# Reading a minibinder's interface with a Faecalibaculum PNPLA protein

The surface this binder covers is largely nonpolar: a short helix with exposed phenylalanines and an isoleucine, a proline-rich loop, and the side of a second helix. Backbone groups among them offer hydrogen bonds. The target is a PNPLA domain-containing protein from Faecalibaculum, and its partner is a 79-residue minibinder.

Target sequence: MQAAFAAGVLACLQDEHISFDLCYGVSAGAANLVNFLTGDMEASRSFYLDPEARKKVFSFSNFITKGSYVDFDRIYNDSEKLTKALDADSSLTVVATNAFTGDPAYFTKRMLEKHGLEILKASSSLPPACPPHLVGNIPYLDGGIADLVPVKKALEQGADKIVVLSTYPLQEEADLEKFYSAALLFDWKYPGAAKALRENVIRYNEAVALVRQLEAEGKLLSIYADDDHGVQALSRGTAGVQELWDQGYEKGKLVRDFLGADSRHSWWRRLLPFIPPKPPISPIQNDQQS

Starting binder: GKRKQKVYLEYKGKRYAFIYDANTDTISAYDLDDPDEEITEISDPVVLRLYDNFKRWALFVKINNIDENVEVTFDDDDI

Predicted starting complex, target first:
């Protein structure tokens, strides 16, 4: 539910008619990007702000009987919207974690056309709340385990201006204990996933260092919330969600300034005013990884 | 850490309880027809799957520091 912030940012970008050449979605970020690429951020707004939608999605009974706290079929059920998003001029890449190897998987248009909504479900399958999700015959976990902030991949694909949307400021000190505890679930069957969970902090810190470097060079803008308003990653309630969305919408205006007034057709900037990143102070709860 | 998470299950005429105590970080299963003794091995593949899911739920409660007590009953129709 913390992804309501990033969805609010994208709603502002939709209203400003701002587009990107390359979009990378991790977990809930992928769902938000499908809506963004199809001009339907109202669907994201309805999901985050309608308490009845979340009651049907998050279920203790579904956890016990089916093994997943999240009923993905209630979230990911519009194959036609995904097809429309893949026909947009922007490229969509969805990130997941291979459960056998622990390596990141980058699913592009060809694979998204072949496997459809199963890739979106796989990207959102965060342990321990969700089991690995099959795409073809390969089990996948949430993309945030292997590559939460795929900036290195974006640079390899030729990005020269990057916008990172997260609820919390990126910090070098991650909470390792949660991932170490979750890794115990995989030691026997999925040792690659168990290793990736234990090493997540190393991969995360490398990504943070790269983000900071690119920010200093004026090539990257990181957008995060000032206050999470008490919103939890898997919350069923709406308390603070509207405030988090509205904060995201207001901060979306920073993207326009970063890209400039006439950037509706451009994802590149040579020079922008550098705004120093605020030092991270908040505990790391979820940087789109829940 | 909060108190207890409990599942009661009736499946094929047998009754089970799964209990997680967050205060002691302990997880156990019982045959309710012989509740004095903790089950050391679950042979029914459906009951084993539900108990494995309950173990993951206990870890989910622990990791997310959930303060809510949960007690739910399932039967054959729920599975």
């Amino acid at each position: 539910m913390q992804a309501a912030f990033a969805a609010g940012v994208l709603a502002c970008l939709q209203d400003e008619h701002i587009s990107f050449d390359l979009c990378y979605g991790v977990s809930a970020g992928a769902a938000n990007l499908v809506n963004f690429l199809t001009g339907d951020m109202e669907a994201s707004r309805s999901f985050y702000l309608d308490p009845e939608a979340r009651k049907k999605v998050f279920s203790f009974s579904n956890f016990i009987t089916k093994g997943s706290y999240v009923d993905f079929d209630r979230i990911y059920n519009d194959s036609e919207k995904l097809t429309k998003a893949l026909d947009a001029d922007s490229s969509l890449t969805v990130v997941a974690t291979n459960a056998f190897t622990g390596d990141p998987a980058y699913f592009t248009k060809r694979m998204l056309e072949k496997h459809g909504l199963e890739i979106l479900k796989a990207s959102s399958s965060l342990p321990p709340a969700c089991p690995p999700h099959l795409v073809g015959n390969i089990p996948y976990l949430d993309g945030g385990i292997a590559d939460l902030v795929p900036v290195k991949k974006a640079l390899e694909q030729g990005a020269d201006k990057i916008v990172v949307l997260s609820t919390y400021p990126l910090q070098e000190e991650a909470d390792l204990e949660k991932f170490y505890s979750a890794a115990l679930l995989f030691d026997w069957k999925y040792p690659g996933a168990a290793k990736a969970l234990r090493e997540n902090v190393i991969r995360y810190n490398e990504a943070v260092a790269l983000v900071r470097q690119l920010e200093a060079e004026g090539k990257l803008l990181s957008i995060y919330a000032d206050d999470d308003h008490g919103v939890q990653a898997l919350s069923r309630g709406t308390a603070g969600v509207q405030e988090l969305w509205d904060q995201g919408y207001e901060k979306g205006k920073l993207v326009r300034d970063f890209l400039g007034a006439d950037s509706r057709h451009s994802w590149w900037r040579r020079l922008l005013p550098f705004i120093p990143p605020k030092p991270p102070i908040s505990p790391i709860q979820n940087d789109q990884q829940s | 850490g909060k108190r207890k998470q409990k599942v009661y299950l009736e499946y094929k005429g047998k009754r089970y309880a799964f209990i997680y105590d967050a205060n002691t970080d302990t997880i156990s299963a019982y045959d309710l027809d012989d509740p004095d003794e903790e089950i050391t091995e679950i042979s029914d593949p459906v009951v084993l799957r539900l108990y494995d899911n309950f173990k993951r739920w206990a870890l989910f409660v622990k990791i997310n520091n959930i303060d809510e007590n949960v007690e739910v009953t399932f039967d054959d129709d729920d599975i």

The binder's first helix lays Arg56, Trp57 and Phe60 against target Phe63, while two binder strands cover target Phe60 and Ile64. Both chains have a Phe60, so watch which is meant.

Each trial makes substitutions in the parent sequence, the best binder so far. Every structure and effect on binding here comes from prediction, not from a laboratory test.

## Trial 1: Val7Leu, Leu50Met, Phe54Tyr

For the variant with Val7Leu, Leu50Met and Phe54Tyr, the predicted verdict is detrimental. Binder Leu7 still meets target Phe60 and Ile64, and binder Tyr54 stays on that isoleucine. Binder Met50 reaches target Ile64 and Thr65, where leucine only grazed Ile64. The contacts do not readily explain the loss, though three larger side chains may crowd this patch. The parent sequence stays.

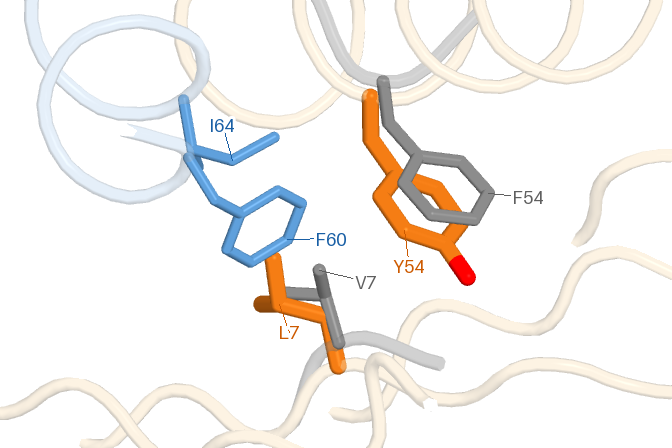
Val7Leu and Phe54Tyr beside target Phe60 and Ile64, with old side chains gray, new ones orange and target residues blue. Here and below, any dashes link polar atoms that lie close in one sampled model; the text counts only contacts that most of the models share.

## Trial 2: Arg56Lys, Phe60Leu, Phe74Leu

Where Arg56Lys, Phe60Leu and Phe74Leu are made, predicted affinity is roughly preserved. Binder Lys56 lacks arginine's hydrogen bonds to the backbone of target Gly67 and Pro128. Binder Leu60 gives up target Tyr69, Ala129 and Leu234, and binder Leu74 gives up target Ser61. The binder shifts, however, and new packing on target Phe60 and Phe186 may compensate. Nothing is carried forward.

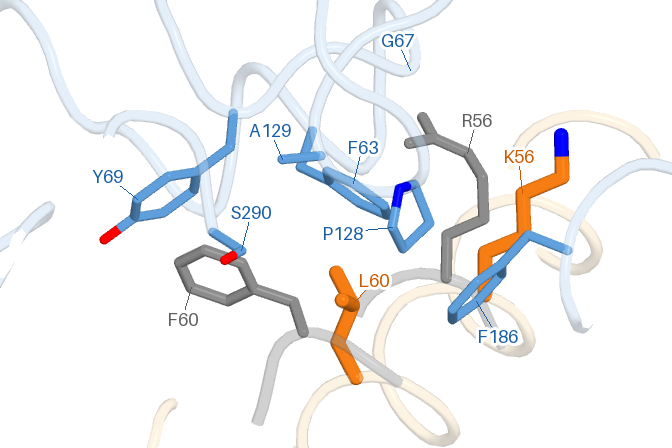
Phe60Leu and Arg56Lys near target Phe63, Gly67, Tyr69, Pro128 and Phe186.

## Trial 3: Leu50Val, Arg56Ile, Ile63Glu

Were the binder to take on Leu50Val, Arg56Ile and Ile63Glu, the expected result would be weaker binding. Binder Ile56 touches target Phe63, Pro128, Trp188 and Lys189, but its side chain cannot make arginine's hydrogen bonds. Binder Glu63 leaves target Pro128, whose nonpolar ring offers a carboxylate little. Position 50 still only brushes target Ile64. Either lost interaction could matter, and the set is dropped.

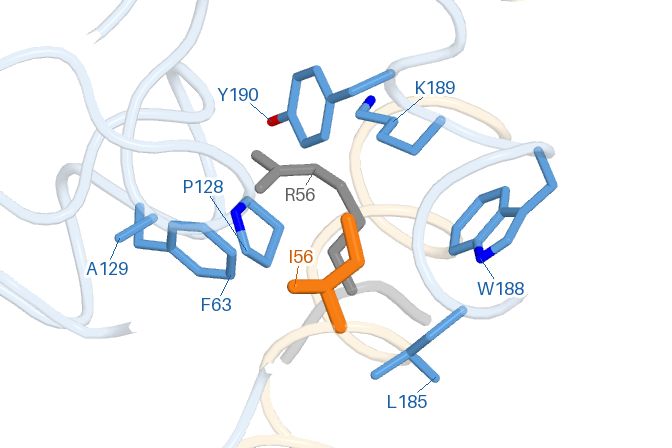
Arg56Ile among target Phe63, Pro128, Leu185, Trp188 and Lys189.

## Trial 4: Gln5Phe

The computed verdict on Gln5Phe is inconsequential. Neither side chain makes lasting contact with the target from this spot on the binder's first strand, so the ring probably has little to bury itself against. Glutamine stays in the parent sequence.

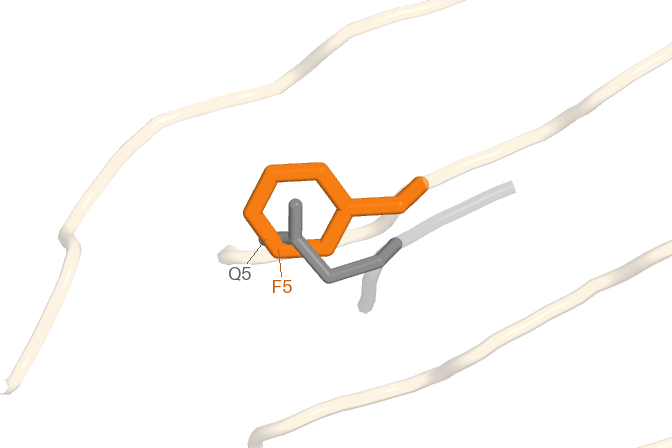
Gln5Phe, with no target residue close enough to draw.

## Trial 5: Val7Leu, Phe54Tyr, Arg56Met

With Val7Leu, Phe54Tyr and Arg56Met in place, modelled affinity falls steeply. Binder positions 7 and 54 keep their partners. Binder Met56 lies against target Phe63, Pro128 and Leu185 but loses the hydrogen bonds to the target backbone. The larger drop than in trial 1 points toward the missing arginine, although the two variants also differ at position 50. The parent sequence stands.

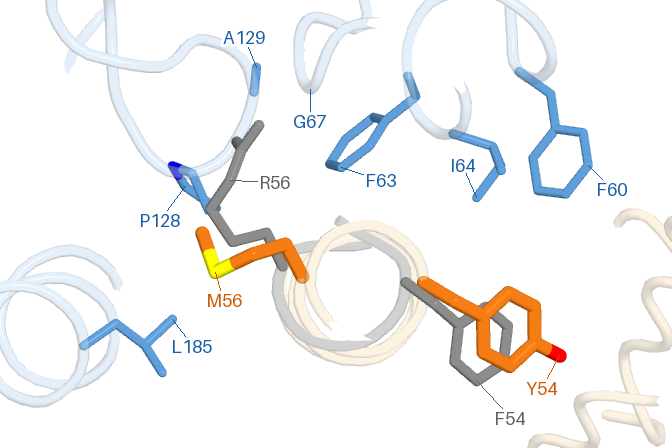
Arg56Met and Phe54Tyr with target Phe63, Ile64, Gly67, Pro128 and Leu185.

## Trial 6: Arg49Trp, Trp57Ile, Val72Ile

Adopting Arg49Trp, Trp57Ile and Val72Ile would bring a large predicted loss of binding. In the parent sequence, Arg49 bonds to the backbone of target Thr65, Trp57 sits among target Phe60, Phe63 and Tyr69, and Val72 touches target Phe60. The variant cannot be placed reliably on the target, so the damage cannot be traced to any one change. It is discarded.

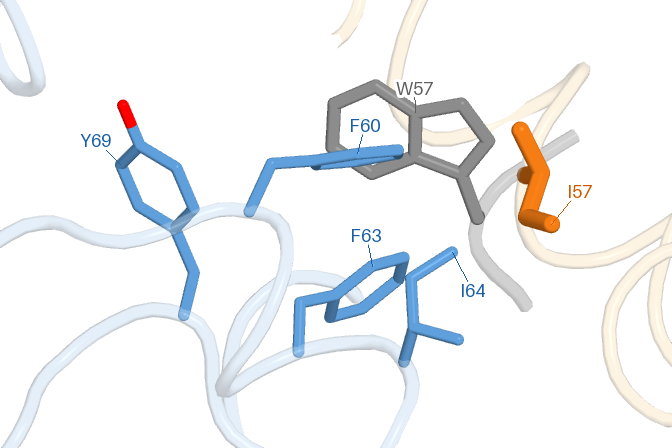
Trp57Ile with target Phe60, Phe63, Ile64 and Tyr69.

## Trial 7: Leu59Ile, Val70Asn, Val72Asp

The combination of Leu59Ile, Val70Asn and Val72Asp is predicted to be inconsequential. In the binder helix, Ile59 keeps target Leu185 but loses Pro128 and Ser181. On the binder's fourth strand, Asn70 and Asp72 still touch target Phe60, and the aspartate adds a hydrogen bond to target Ser61. These strand positions appear to tolerate polar groups, but the variant is not kept.

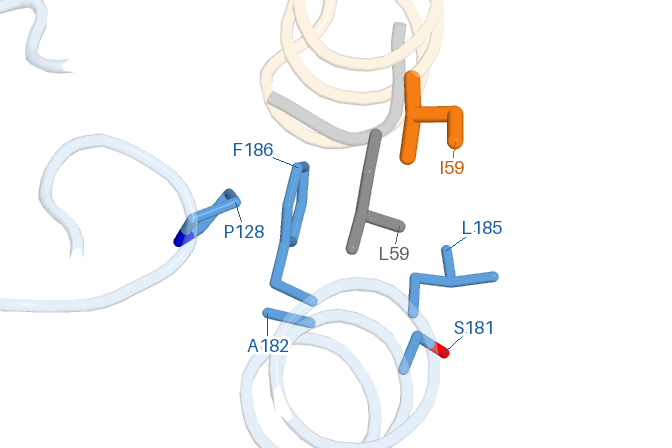
Leu59Ile beside target Pro128, Ser181 and Leu185.

## Trial 8: Arg56Lys, Ile63Thr, Phe74Asp

Where Arg56Lys, Ile63Thr and Phe74Asp are made, computed affinity drops sharply, and no trustworthy arrangement of the complex emerges. Binder Lys56 was tolerated in trial 2, so suspicion leans toward the other two. Both put polar groups where the binder had nonpolar packing, position 63 on target Pro128 and position 74 on target Ile64 and its neighbors. The parent sequence is unchanged.

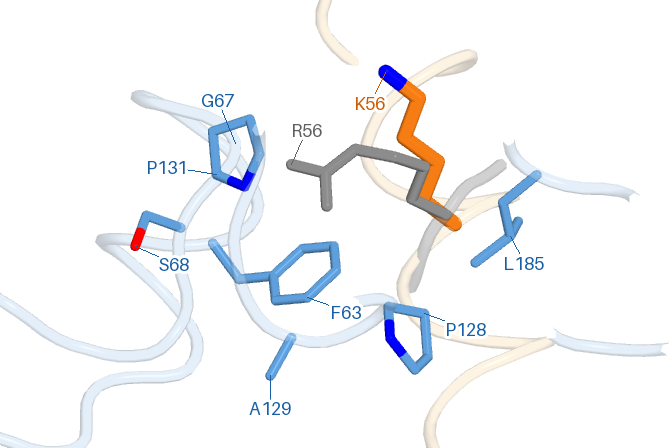
Arg56Lys with target Phe63, Gly67, Pro128 and Leu185.

## Trial 9: Trp57Phe

Were the binder to take on Trp57Phe, the predicted result would be an improvement in binding. This helix position keeps target Phe60 and Phe63 and trades target Tyr69 for Ile64. The smaller ring plausibly fits the hydrophobic cluster more comfortably while remaining aromatic. As the only change, it earns the credit and enters the parent sequence.

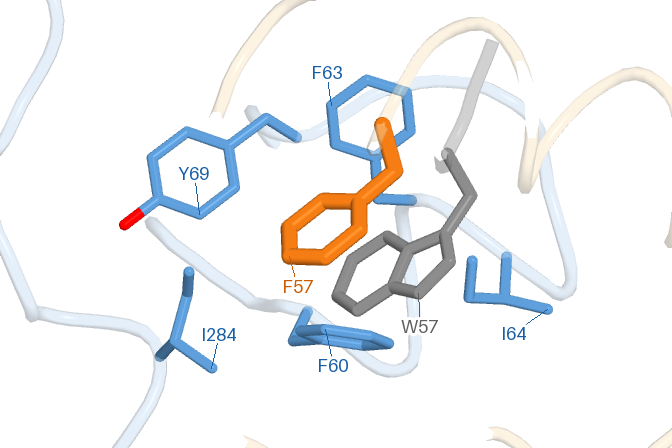
Trp57Phe among target Phe60, Phe63, Ile64 and Tyr69.

## Trial 10: Ile63Leu, Asn64Tyr, Val70Glu

For Ile63Leu, Asn64Tyr and Val70Glu together, the modelled verdict is beneficial. Binder Leu63 meets target Pro128, Lys178 and Ser181, as isoleucine does in the parent sequence. Binder Asn64 only skimmed target Lys178, whereas tyrosine reaches target Leu126, Ile281 and Ser282. Binder Glu70 stays on target Phe60 and adds a salt bridge to target Arg236. Wider packing and charge pairing could each contribute, and all three substitutions are carried forward.

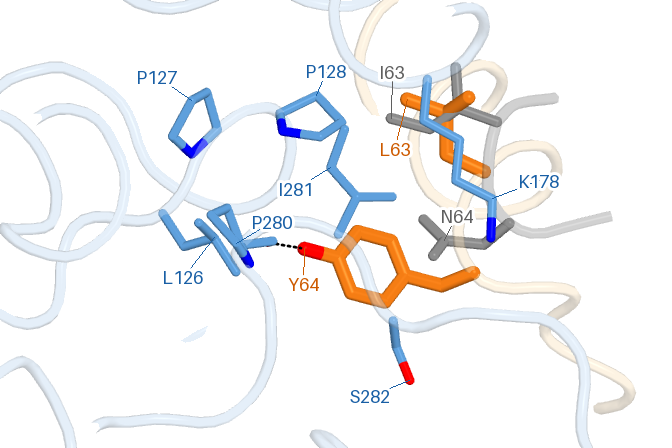
Ile63Leu and Asn64Tyr near target Leu126, Pro128, Lys178, Ile281 and Ser282.

## Trial 11: Leu50Tyr, Leu59Tyr, Leu63Tyr

With Leu50Tyr, Leu59Tyr and Leu63Tyr in the binder helix, predicted affinity declines. Binder Tyr50 adds target Thr65, and binder Tyr59 bonds to the backbone of target Ser181 and Ala182. But binder Tyr63 abandons target Pro128, Lys178 and Ser181 for Pro283 and Ile284, while binder Arg56 loses its hydrogen bond to target Pro128. The rings may be too bulky around that proline, and the leucines stay.

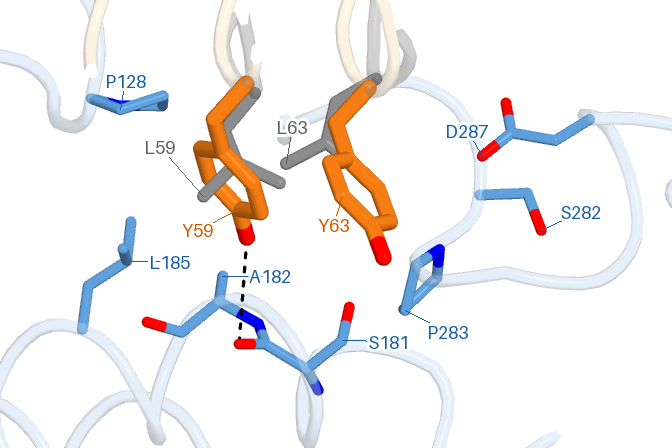
Leu63Tyr and Leu59Tyr near target Pro128, Ser181, Ala182 and Pro283.

## Trial 12: Lys12Arg

Taking on Lys12Arg would leave predicted binding about the same. The swap preserves a positive charge in a binder loop, and neither residue holds a contact with the target. Lysine is retained.

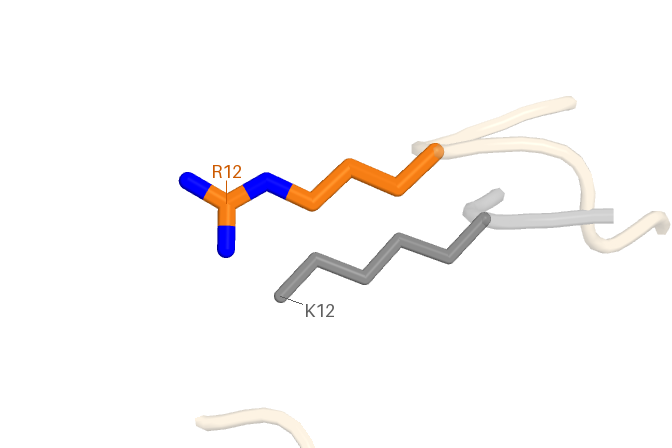
Lys12Arg, with no target residue within drawing range.

## Trial 13: Asn53Ile, Tyr64Phe, Glu70Val

The variant carrying Asn53Ile, Tyr64Phe and Glu70Val is computed to be strongly detrimental. Binder Ile53 loses asparagine's hydrogen bond to the backbone of target Ile64 and moves onto target Phe60 and Phe63. Binder Phe64 keeps only target Leu126, and binder Val70 loses both target Phe60 and the Arg236 salt bridge. The binder also shifts, suggesting that the polar links help hold it in register. The set is rejected.

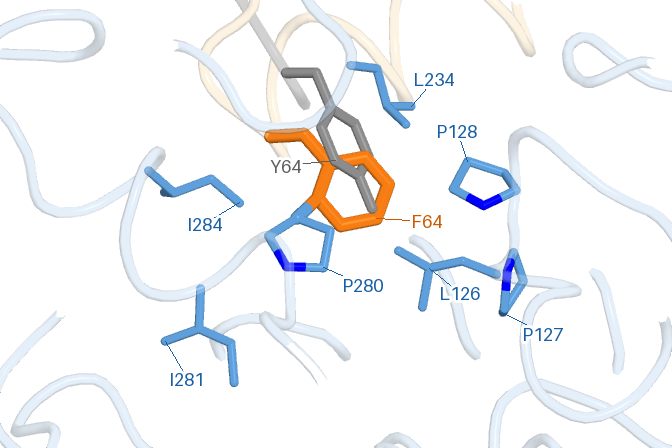
Tyr64Phe beside target Leu126, Pro128 and Ile281.

## Trial 14: Gln5Phe, Ser43Thr, Phe74Leu

Where Gln5Phe, Ser43Thr and Phe74Leu are made, modelled affinity climbs. Binder Phe5 just grazes target Phe60, and binder loop position 43 remains off the interface. On the binder's fourth strand, Leu74 keeps target Ile64 and Thr65 but releases Ser61. These contacts do not explain the gain, and both Gln5Phe and Phe74Leu appeared earlier in neutral trials. All three join the parent sequence.

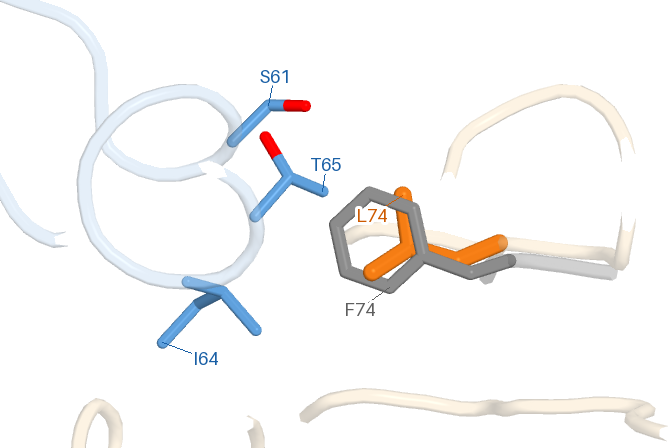
Phe74Leu beside target Ser61, Ile64 and Thr65.

## Trial 15: Phe57Glu

Were the binder to take on Phe57Glu, the expected result would be a large loss of binding. Glutamate still touches target Phe60 and Phe63 but loses Tyr69, and binder Val7 and Phe54 come away from target Phe60. Burying a charge among aromatic rings probably costs hydration with no partner to repay it. Phenylalanine stays.

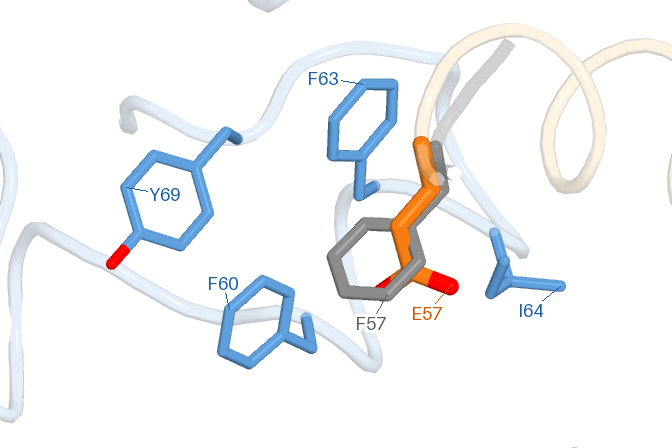
Phe57Glu among target Phe60, Phe63, Ile64 and Tyr69.

## Trial 16: Asn53Leu, Phe60Ile, Asp67Ala

The predicted verdict on Asn53Leu, Phe60Ile and Asp67Ala is severely detrimental. Binder Leu53 touches target Ile64 without bonding to its backbone, and binder Ile60 loses target Tyr69 and Leu234. Binder loop position 67 gives up a faint contact with target Gln232. As in trial 13, replacing binder Asn53 accompanies a shifted complex and loss of binder Arg49's bond to target Thr65, though neither trial isolates it. None is adopted.

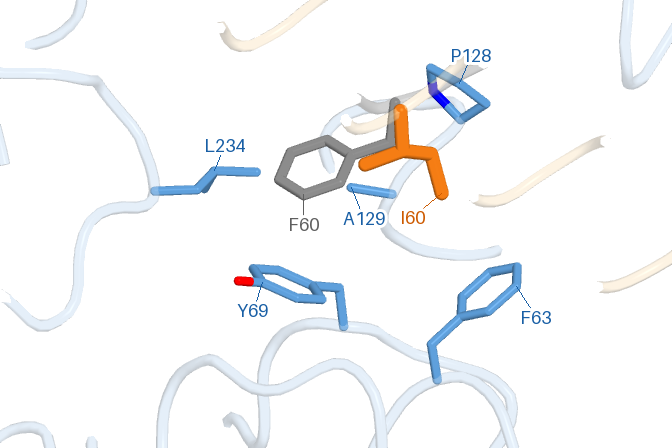
Binder Phe60Ile with target Phe63, Tyr69, Pro128, Ala129 and Leu234.

## Trial 17: Ser28Ala

Where Ser28Ala is made, computed affinity is essentially preserved. This position on the binder's third strand engages the target in neither form, so the hydroxyl seems dispensable. The parent sequence keeps serine.

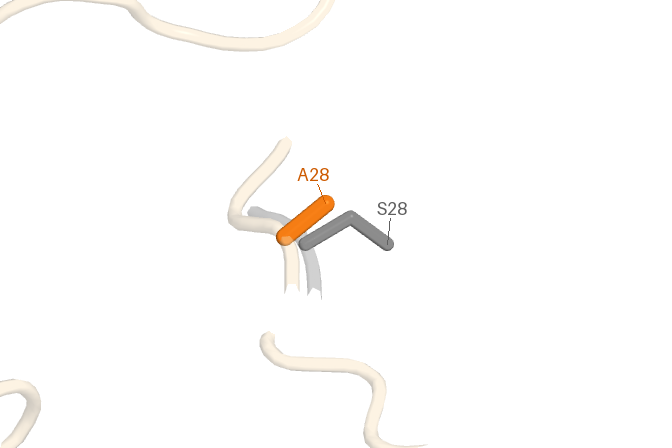
Ser28Ala, with no target residue near enough to show.

## The resulting design

The best design is the one from trial 14, predicted to bind far better than the start and with a confidently modelled interface. It carries Gln5Phe, Ser43Thr, Trp57Phe, Ile63Leu, Asn64Tyr, Val70Glu and Phe74Leu.

Final sequence: GKRKFKVYLEYKGKRYAFIYDANTDTISAYDLDDPDEEITEITDPVVLRLYDNFKRFALFVKLYNIDENEEVTLDDDDI

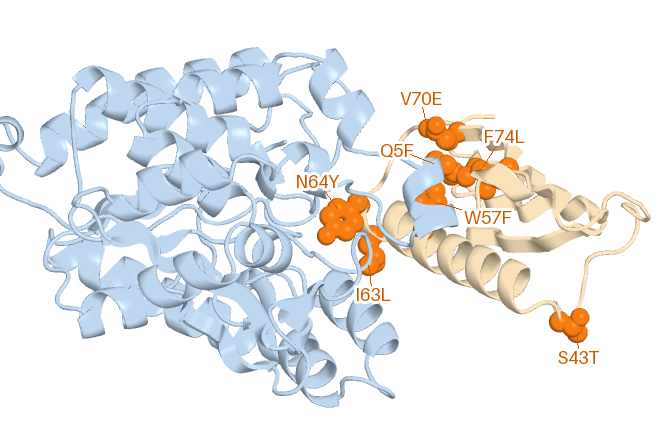
The whole final complex, target pale blue and binder pale orange, with side chains that differ from the start as orange spheres.

## What this target wants from a binder

The predictions favor a hydrophobic center over target Phe60, Phe63, Ile64 and Tyr69. The clearest preference is at binder position 57, where phenylalanine beats tryptophan and glutamate fares far worse. Binder Val7, Leu50, Phe54, Phe60 and Leu74 complete that cover, while binder Leu59 and Leu63 supply medium-sized aliphatic packing on target Pro128.

Around this center, the predictions favor well-placed polar links: binder Arg49 and Asn53 to the backbone of target Thr65 and Ile64, binder Arg56 to the backbone of target Gly67 and Pro128, and binder Glu68 and Glu70 to target Arg236. Binder Tyr64 extends the packing to target Leu126. These preferences rest on combined substitutions and modelled contacts, so they are less certain individually.

The predictions argue against a negative charge at binder position 57 and, more tentatively, against nonpolar replacements at 53 and 56, small polar or acidic residues at 63 and 74, and tyrosines crowded around target Pro128.